Substitutions in a minibinder against the small subunit of 3-isopropylmalate dehydratase

The target was the small subunit of 3-isopropylmalate dehydratase from Pseudomonadota.

Target sequence: MDPFIRIEGRAYPLGRPNIDTDTIIAAKWLKTISRKGLGKAAFETVRSEPGNVFNDPRFKDAPIIIAGENFGCGSSREHAAWAMIDMGIRVIIAPSFSDIFAGNAFRNGILTVTLSEDQVNCLLRAAEQQPITVDLETCTIATPSDWYRFEIEPFRQDCLLKGFDEIAITLELDVTIAVYEAQRELDTPWIFRKVI

Starting binder sequence: GKYKKLEKKLKKKADEIVEFFRENPEYYKKPEVRKLISYYENGFATMIREMPDDSEENLRWLVMAYAYYIIKFEELLDKLQSQ

The predicted pose of the binder on its target:
């Protein structure tokens, strides 16, 4: 998972509530072994609709989706997060997310941002005309005319900013040493004390 | 495995630090202390909803989050004691 500090780009103004995981990636694609290519299949039924945002050249290769409430509802399949990553999505902005999807997104390096419905409606309108900047260090979303703060707890913020692998290496070193010392004390404590 | 014992040990340590802050009004009155405790407690409620089983992968995430917050709590305490 690649770390990021800020993303500037267009945002797909999807604006639709209750986008479930089947809408994100249809069940027929779940039997593919490869995560590569899931992005081409993402939102297949939405892409069949006239005037849909995913086929609109204004938003081609946008790294951001702005959705309605309860994004990622339905099944708990991680394939929805994989499809988002393969599609190039790094940020999803919505009034709410299903918990399982939010966890899958985070573990795959996607920032999920919760804003009020009024703020999301403002961003949907701005995204029609303008790029958006998402800054994870300052926890802000900006347009040329406005900006919003969002909340993220520090552990998640640092994992996304620095990349989970770097955080995991640092914490696992401390954790591995603590596990090793506890195990050695239980097995052969007198030997360990003498060596130290 | 190895993460189950470690998760319990780190949880106990993190909870003990929170209890220490709550028992000492000179620290607990400070907004930055209450905010960090809130992130710790709300963050784990969220992680349990997001990762409801005790697979090794989920336990690893919990262990890393506990370790992270222990470090942050100790840094905050050091800062407050040096003022």
């Amino acid at each position: 998972m690649d770390p990021f500090i800020r993303i500037e780009g267009r945002a797909y103004p999807l604006g639709r509530p209750n986008i479930d995981t089947d809408t994100i990636i249809a069940a027929k694609w779940l039997k593919t072994i490869s995560r590569k290519g899931l992005g081409k299949a993402a939102f297949e039924t939405v892409r069949s609709e006239p005037g849909n945002v995913f086929n609109d050249p204004r938003f081609k290769d946008a790294p951001i989706i702005i959705a309605g409430e309860n994004f990622g509802c339905g099944s708990s399949r991680e394939h929805a997060a994989w499809a988002m990553i393969d599609m190039g999505i790094r940020v999803i902005i919505a009034p709410s997310f299903s918990d399982i999807f939010a966890g899958n997104a985070f573990r795959n390096g996607i920032l999920t941002v919760t804003l009020s419905e009024d703020q999301v409606n403002c961003l949907l309108r701005a995204a029609e005309q303008q790029p958006i900047t998402v800054d994870l260090e300052t926890c802000t979303i900006a347009t040329p005319s406005d900006w919003y703060r969002f909340e993220i707890e520090p552990f998640r913020q640092d994992c996304l900013l620095k990349g989970f692998d770097e955080i995991a290496i640092t914490l696992e070193l401390d954790v591995t040493i603590a596990v090793y010392e506890a195990q050695r004390e239980l097995d052969t404590p007198w030997i360990f004390r003498k060596v130290i | 495995g190895k993460y189950k014992k470690l998760e319990k040990k780190l949880k106990k340590k993190a909870d003990e630090i929170v209890e220490f802050f709550r028992e000492n009004p000179e620290y607990y009155k400070k907004p930055e202390v209450r905010k960090l405790i809130s992130y710790y407690e709300n963050g784990f409620a969220t992680m349990i909803r997001e990762m409801p089983d005790d697979s090794e992968e989920n336990l690893r995430w919990l262990v890393m989050a506990y370790a992270y917050y222990i470090i942050k709590f100790e840094e905050l305490l050091d800062k407050l004691q040096s003022q």

Every structure and binding outcome described here was predicted by computation, and none was measured.

The first candidate carried L10M and R49D, and its predicted affinity was far lower than that of the starting binder, the initial template. L10, in helix 1, had only grazed target V175, whereas R49, in helix 3, had formed a salt bridge with target D99. The candidate had no reliable pose, but placing one carboxylate near another was a plausible cause.

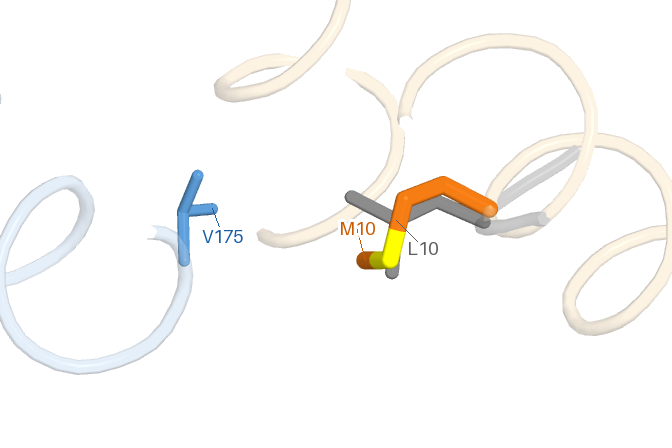
L10M near target V175 in the template's pose, with the old side chain gray, the new one orange and the target blue. Each close-up shows one of several predicted models, with close polar atoms joined by dashes; a bond that most other predictions lack is treated as absent in the text.

Y39W with Y68I was predicted to impair binding. In helix 3, tryptophan gave up the hydrogen bond from Y39 to target E151, although it still lay against E153 and P154 and added I152. In helix 4, Y68 had packed against target P154, F155 and D158, hydrogen bonding to the P154 backbone and to D158. Isoleucine retained only F155, and the binder shifted. The loss of both tyrosine hydroxyls may have contributed.

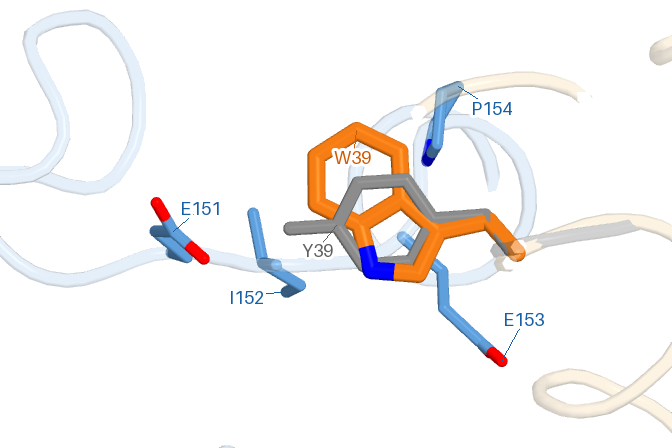
Y39W with target E151, I152, E153 and P154.

The pairing of A65V and Y68W was far inferior by the score. In the template, these helix 4 positions both touched target F155. Enlarging both might have crowded that ring, but no dependable pose emerged, and neither substitution could be blamed alone.

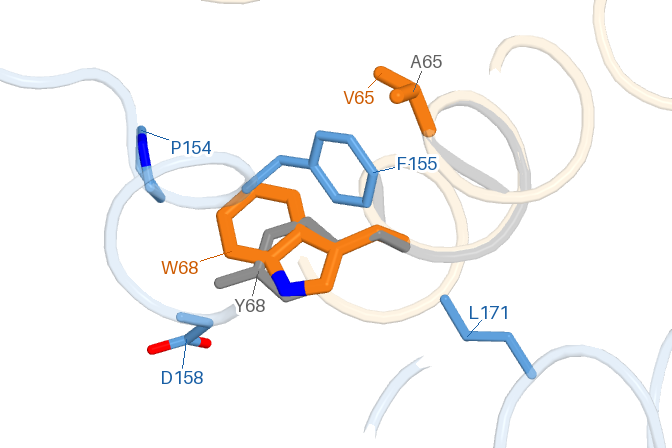
Y68W and A65V in the template's pose, with target P154, F155, D158 and L171.

P52E and Y68G together were predicted to destabilize the complex severely. P52, in the loop before helix 4, had rested on target I100. The binder could not be placed with confidence. Glycine removed the entire side chain at 68 and is a poor helix former, so both packing and structure may have suffered.

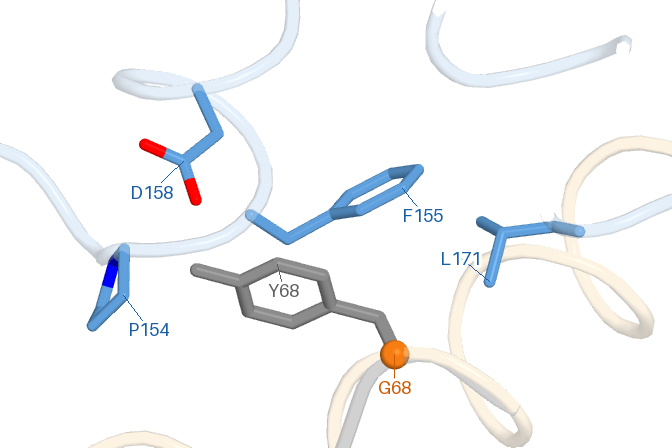
Y68G in the template's pose, near target P154, F155, D158 and L171.

Predicted affinity was also far lower with L6P and Y68Q, and the pose was uncertain. L6 had packed against target V175 and V179. Proline lacks a backbone amide hydrogen and could have disturbed helix 1, while glutamine could offer hydrogen bonds at 68 but no broad aromatic face.

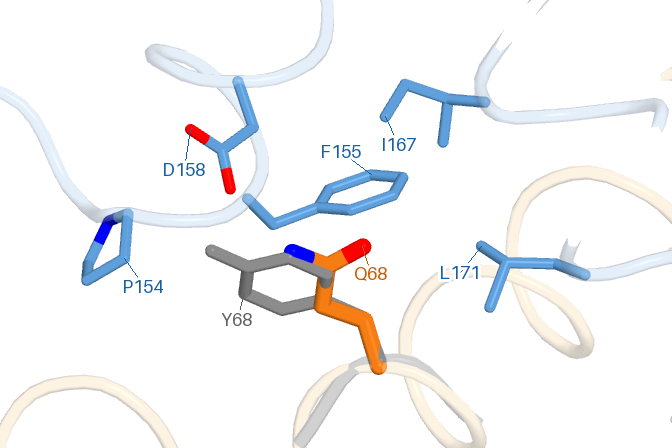
Y68Q in the template's pose, near target P154, F155, D158, I167 and L171.

The next candidate, Y68L with Y69M, was expected to hurt binding greatly. Y69, like its neighbor in helix 4, had combined packing on target F155 with a hydrogen bond, in its case to E153. No trustworthy pose was obtained, which suggested that hydrophobic character alone could not replace the two tyrosines.

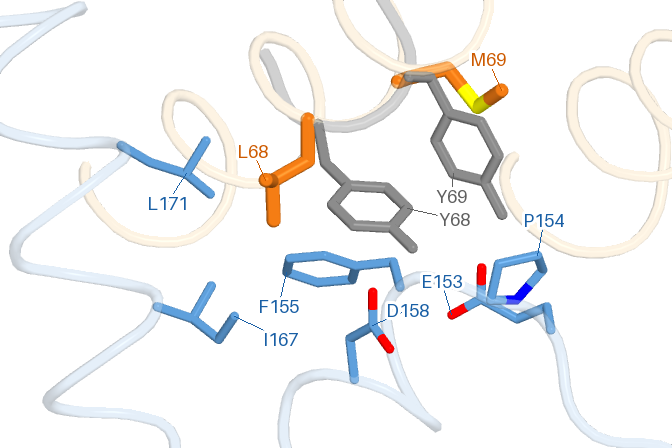
Y68L and Y69M in the template's pose, with target E153, P154, F155, D158, I167 and L171.

R60L and A67K, both in helix 4, were predicted to improve binding. Position 60 exchanged a salt bridge with target E172 for hydrophobic contact with F164. A67 had scarcely reached target L171, but the longer lysine packed against it and hydrogen bonded to its backbone. As the pose shifted, binder M64 gained target I167, while binder L6 and V63 lost their packing on V175. Better coverage of the hydrophobic surface may have outweighed the lost ion pair. This candidate became the template.

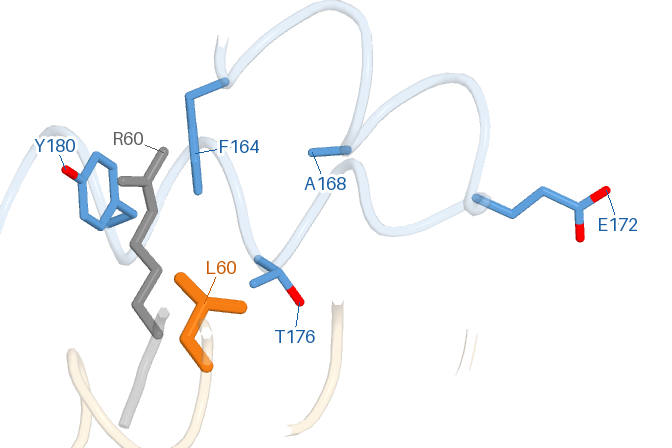
R60L with target F164, A168, E172, T176 and Y180.

Adding R49F, E57A and I71V gave a candidate that was far inferior by the score. Phenylalanine could not form the salt bridge to target D99 and only brushed I100. In helix 4, alanine removed a charge that had lain near target E78, and V71 met target L173, T176 and I177 in a shifted pose. Binder P52 lost target I100, and binder M64 lost F164. The new contacts apparently did not compensate.

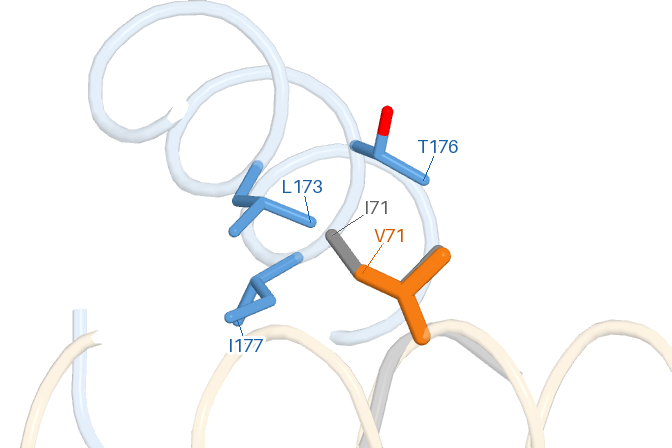
I71V with target L173, T176 and I177.

E57W, M64H and Y68F were predicted to destabilize the complex strongly. W57 found no lasting partner. In helix 4, M64 had fitted among target F155, F164, I167, A168 and L171, but the more polar, less flexible histidine lost F164 and A168. F68 preserved the ring packing without the hydrogen bond to target D158. The binder moved, and a new salt bridge from its K35 to target E151 was evidently not enough.

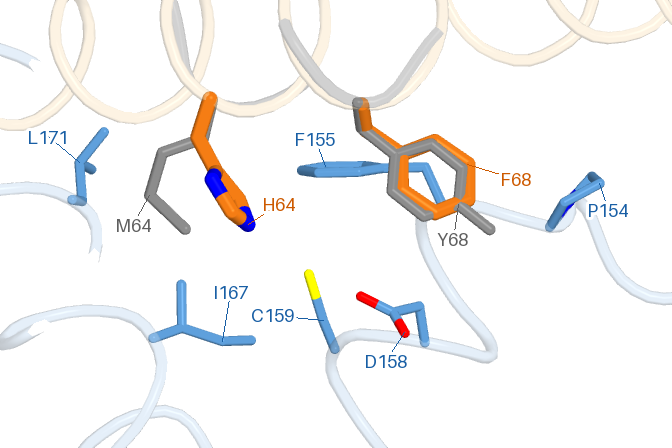
M64H and Y68F with target P154, F155, D158, C159, I167 and L171.

With E50D, E57Q and Y68F, predicted affinity was essentially unchanged, and the template was retained. E50, in helix 3, had packed against target D99, A102 and G103 and formed a salt bridge with R156. The shorter aspartate instead touched I100 and lay near the like charge of D99. F68 again lacked the bond to target D158. In the shifted pose, however, Q57 hydrogen bonded to target E166 and helix 1 gained contacts with L173 and I177, so gains may have balanced losses.

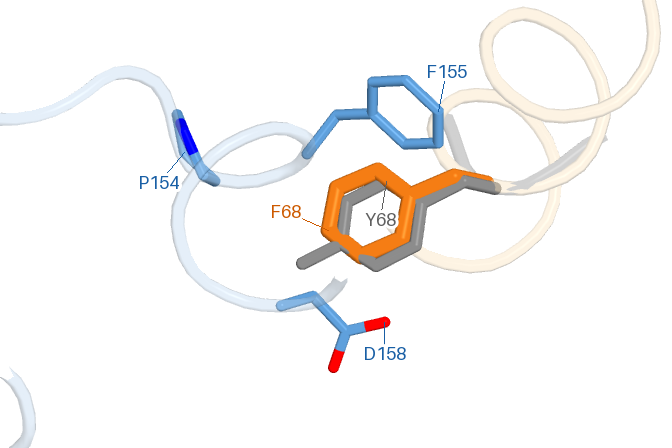
Y68F with target P154, F155 and D158.

Y68W combined with I71V was expected to help. Tryptophan kept the packing on target P154, F155 and D158, hydrogen bonded to D158 and extended to L171. Position 71 barely reached L171 before or after. The contacts pointed to the larger ring as the likely benefit, although the substitutions were not separated. The earlier failure of Y68W alongside A65V therefore seemed to depend on its context. Both substitutions entered the template.

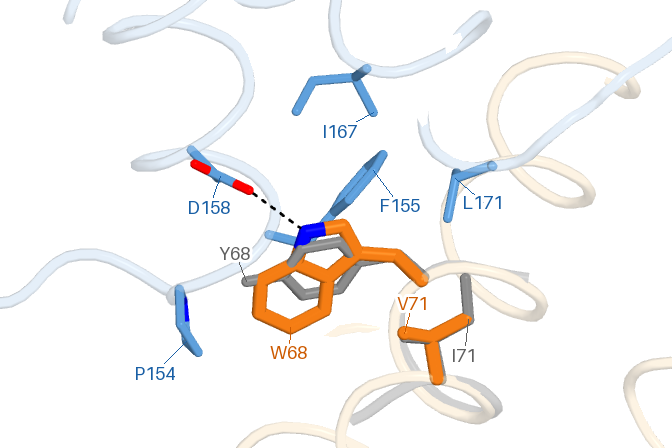
Y68W and I71V with target P154, F155, D158, I167 and L171.

Predicted affinity was lower after R49H and M51V. Histidine, shorter than arginine and mostly uncharged, made no steady contact in place of the salt bridge to target D99. Loop position 51 merely traded a marginal contact with target I100 for one with R107, and binder P52 lost I100. The missing ion pair was again a likely contributor.

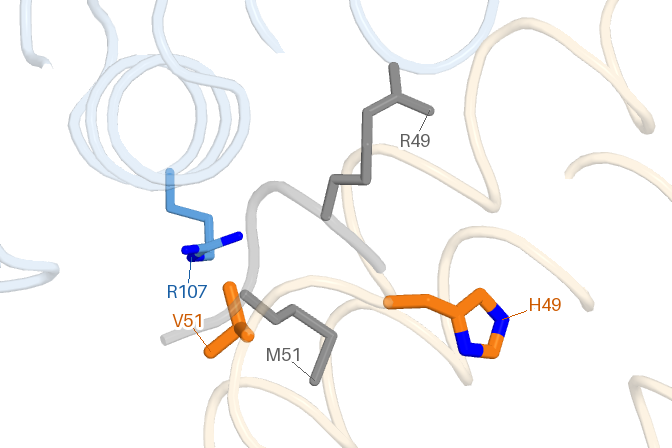
R49H and M51V, with target R107.

R49Q with A65N was predicted to impair binding severely, and no reliable pose was found. Glutamine removed the positive charge facing target D99, and asparagine put a polar amide where alanine had touched target F155. Either could have been costly.

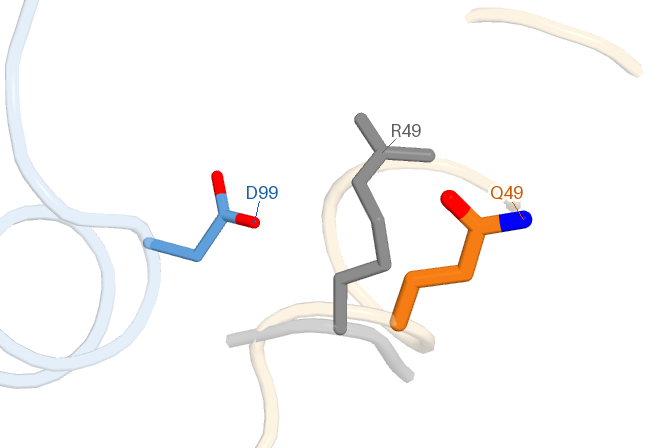
R49Q in the template's pose, near target D99.

The candidate bearing E19K, P31E and A65F was superior by the score. Positions 19 in helix 1 and 31 in helix 3 had no steady target contact before or after. F65 packed on target F155, as alanine had, but offered an aromatic surface, which argued against a simple size limit there. Binder L60 lost target V175, and binder K67 lost its bond to the L171 backbone. Ring packing may have helped, though the contacts did not fully explain the gain. All three substitutions were carried forward.

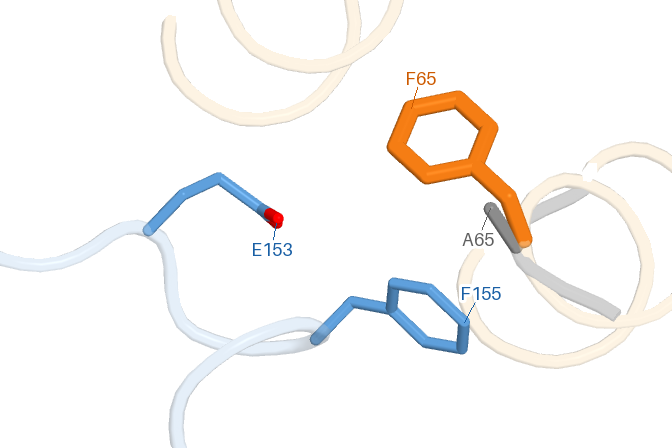
A65F with target E153 and F155.

G43A, E56D and L60I were expected to hurt considerably. G43, in helix 3, had lain just within reach of target E153, E56 had no steady partner, and L60 had packed on target F164. The branching of isoleucine near the backbone or the added methyl at 43 might have spoiled the fit, but without a credible pose the cause remained open.

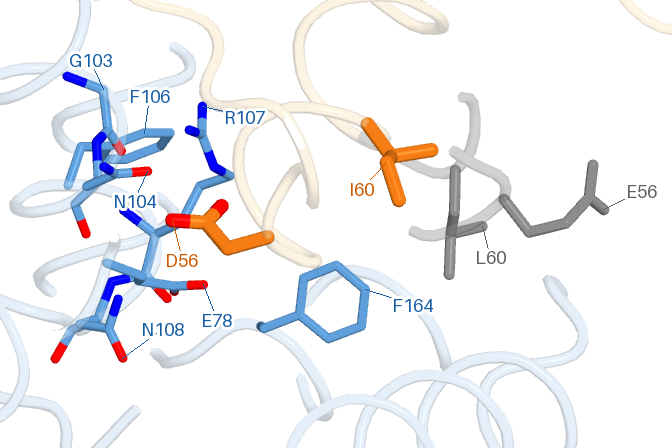
L60I and E56D in the template's pose, with target E78, G103, N104, F106, R107, N108 and F164.

With Y3Q, N58E and K67Q, predicted affinity was much lower. Q3, in helix 1, lost the hydrogen bond that tyrosine had made to the backbone of target D174. In helix 4, position 58 lost a faint contact with target R107, while Q67 still packed on L171. The pose shifted, and binder M51 gained R107. These modest contact changes did not readily account for so large a decline.

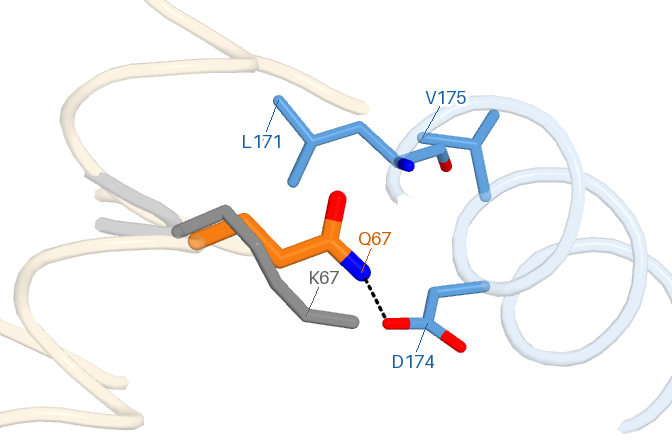
K67Q with target L171, D174 and V175.

The best design was thus the template carrying E19K, P31E, R60L, A65F, A67K, Y68W and I71V. It was far superior to the starting binder by the score, and its interface was predicted with confidence.

Final binder sequence: GKYKKLEKKLKKKADEIVKFFRENPEYYKKEEVRKLISYYENGFATMIREMPDDSEENLLWLVMFYKWYIVKFEELLDKLQSQ

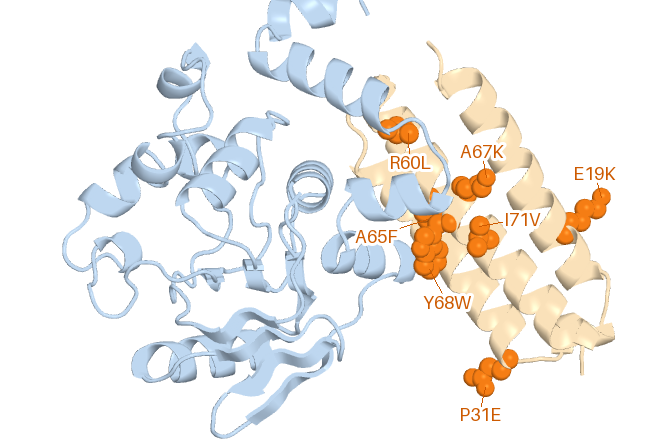
The final complex, with the target pale blue, the binder pale orange and the substituted side chains as orange spheres.

For this target, the predictions favored a hydrophobic face on binder helix 4, centered on target F155 and F164. L60 covered F164, W61 spanned both rings and reached F106 and R107, flexible M64 fitted between them and I167 and A168, and F65 lay on F155. Position 68 was best served by an aromatic hydrogen bond donor, with tryptophan covering P154 and F155 and bonding to D158. A long side chain at 67 reached target L171.

Around this core, the favored designs kept binder R49 paired with target D99, binder E50 with target R156, and binder Y69 and Y3 hydrogen bonded to target E153 and the D174 backbone, respectively. The predictions argued against replacing R49, placing a nonaromatic residue at 68, introducing polar residues at 64 or 65, or putting proline at 6 in helix 1. Because every candidate combined substitutions, these preferences remained inferences from groups of changes.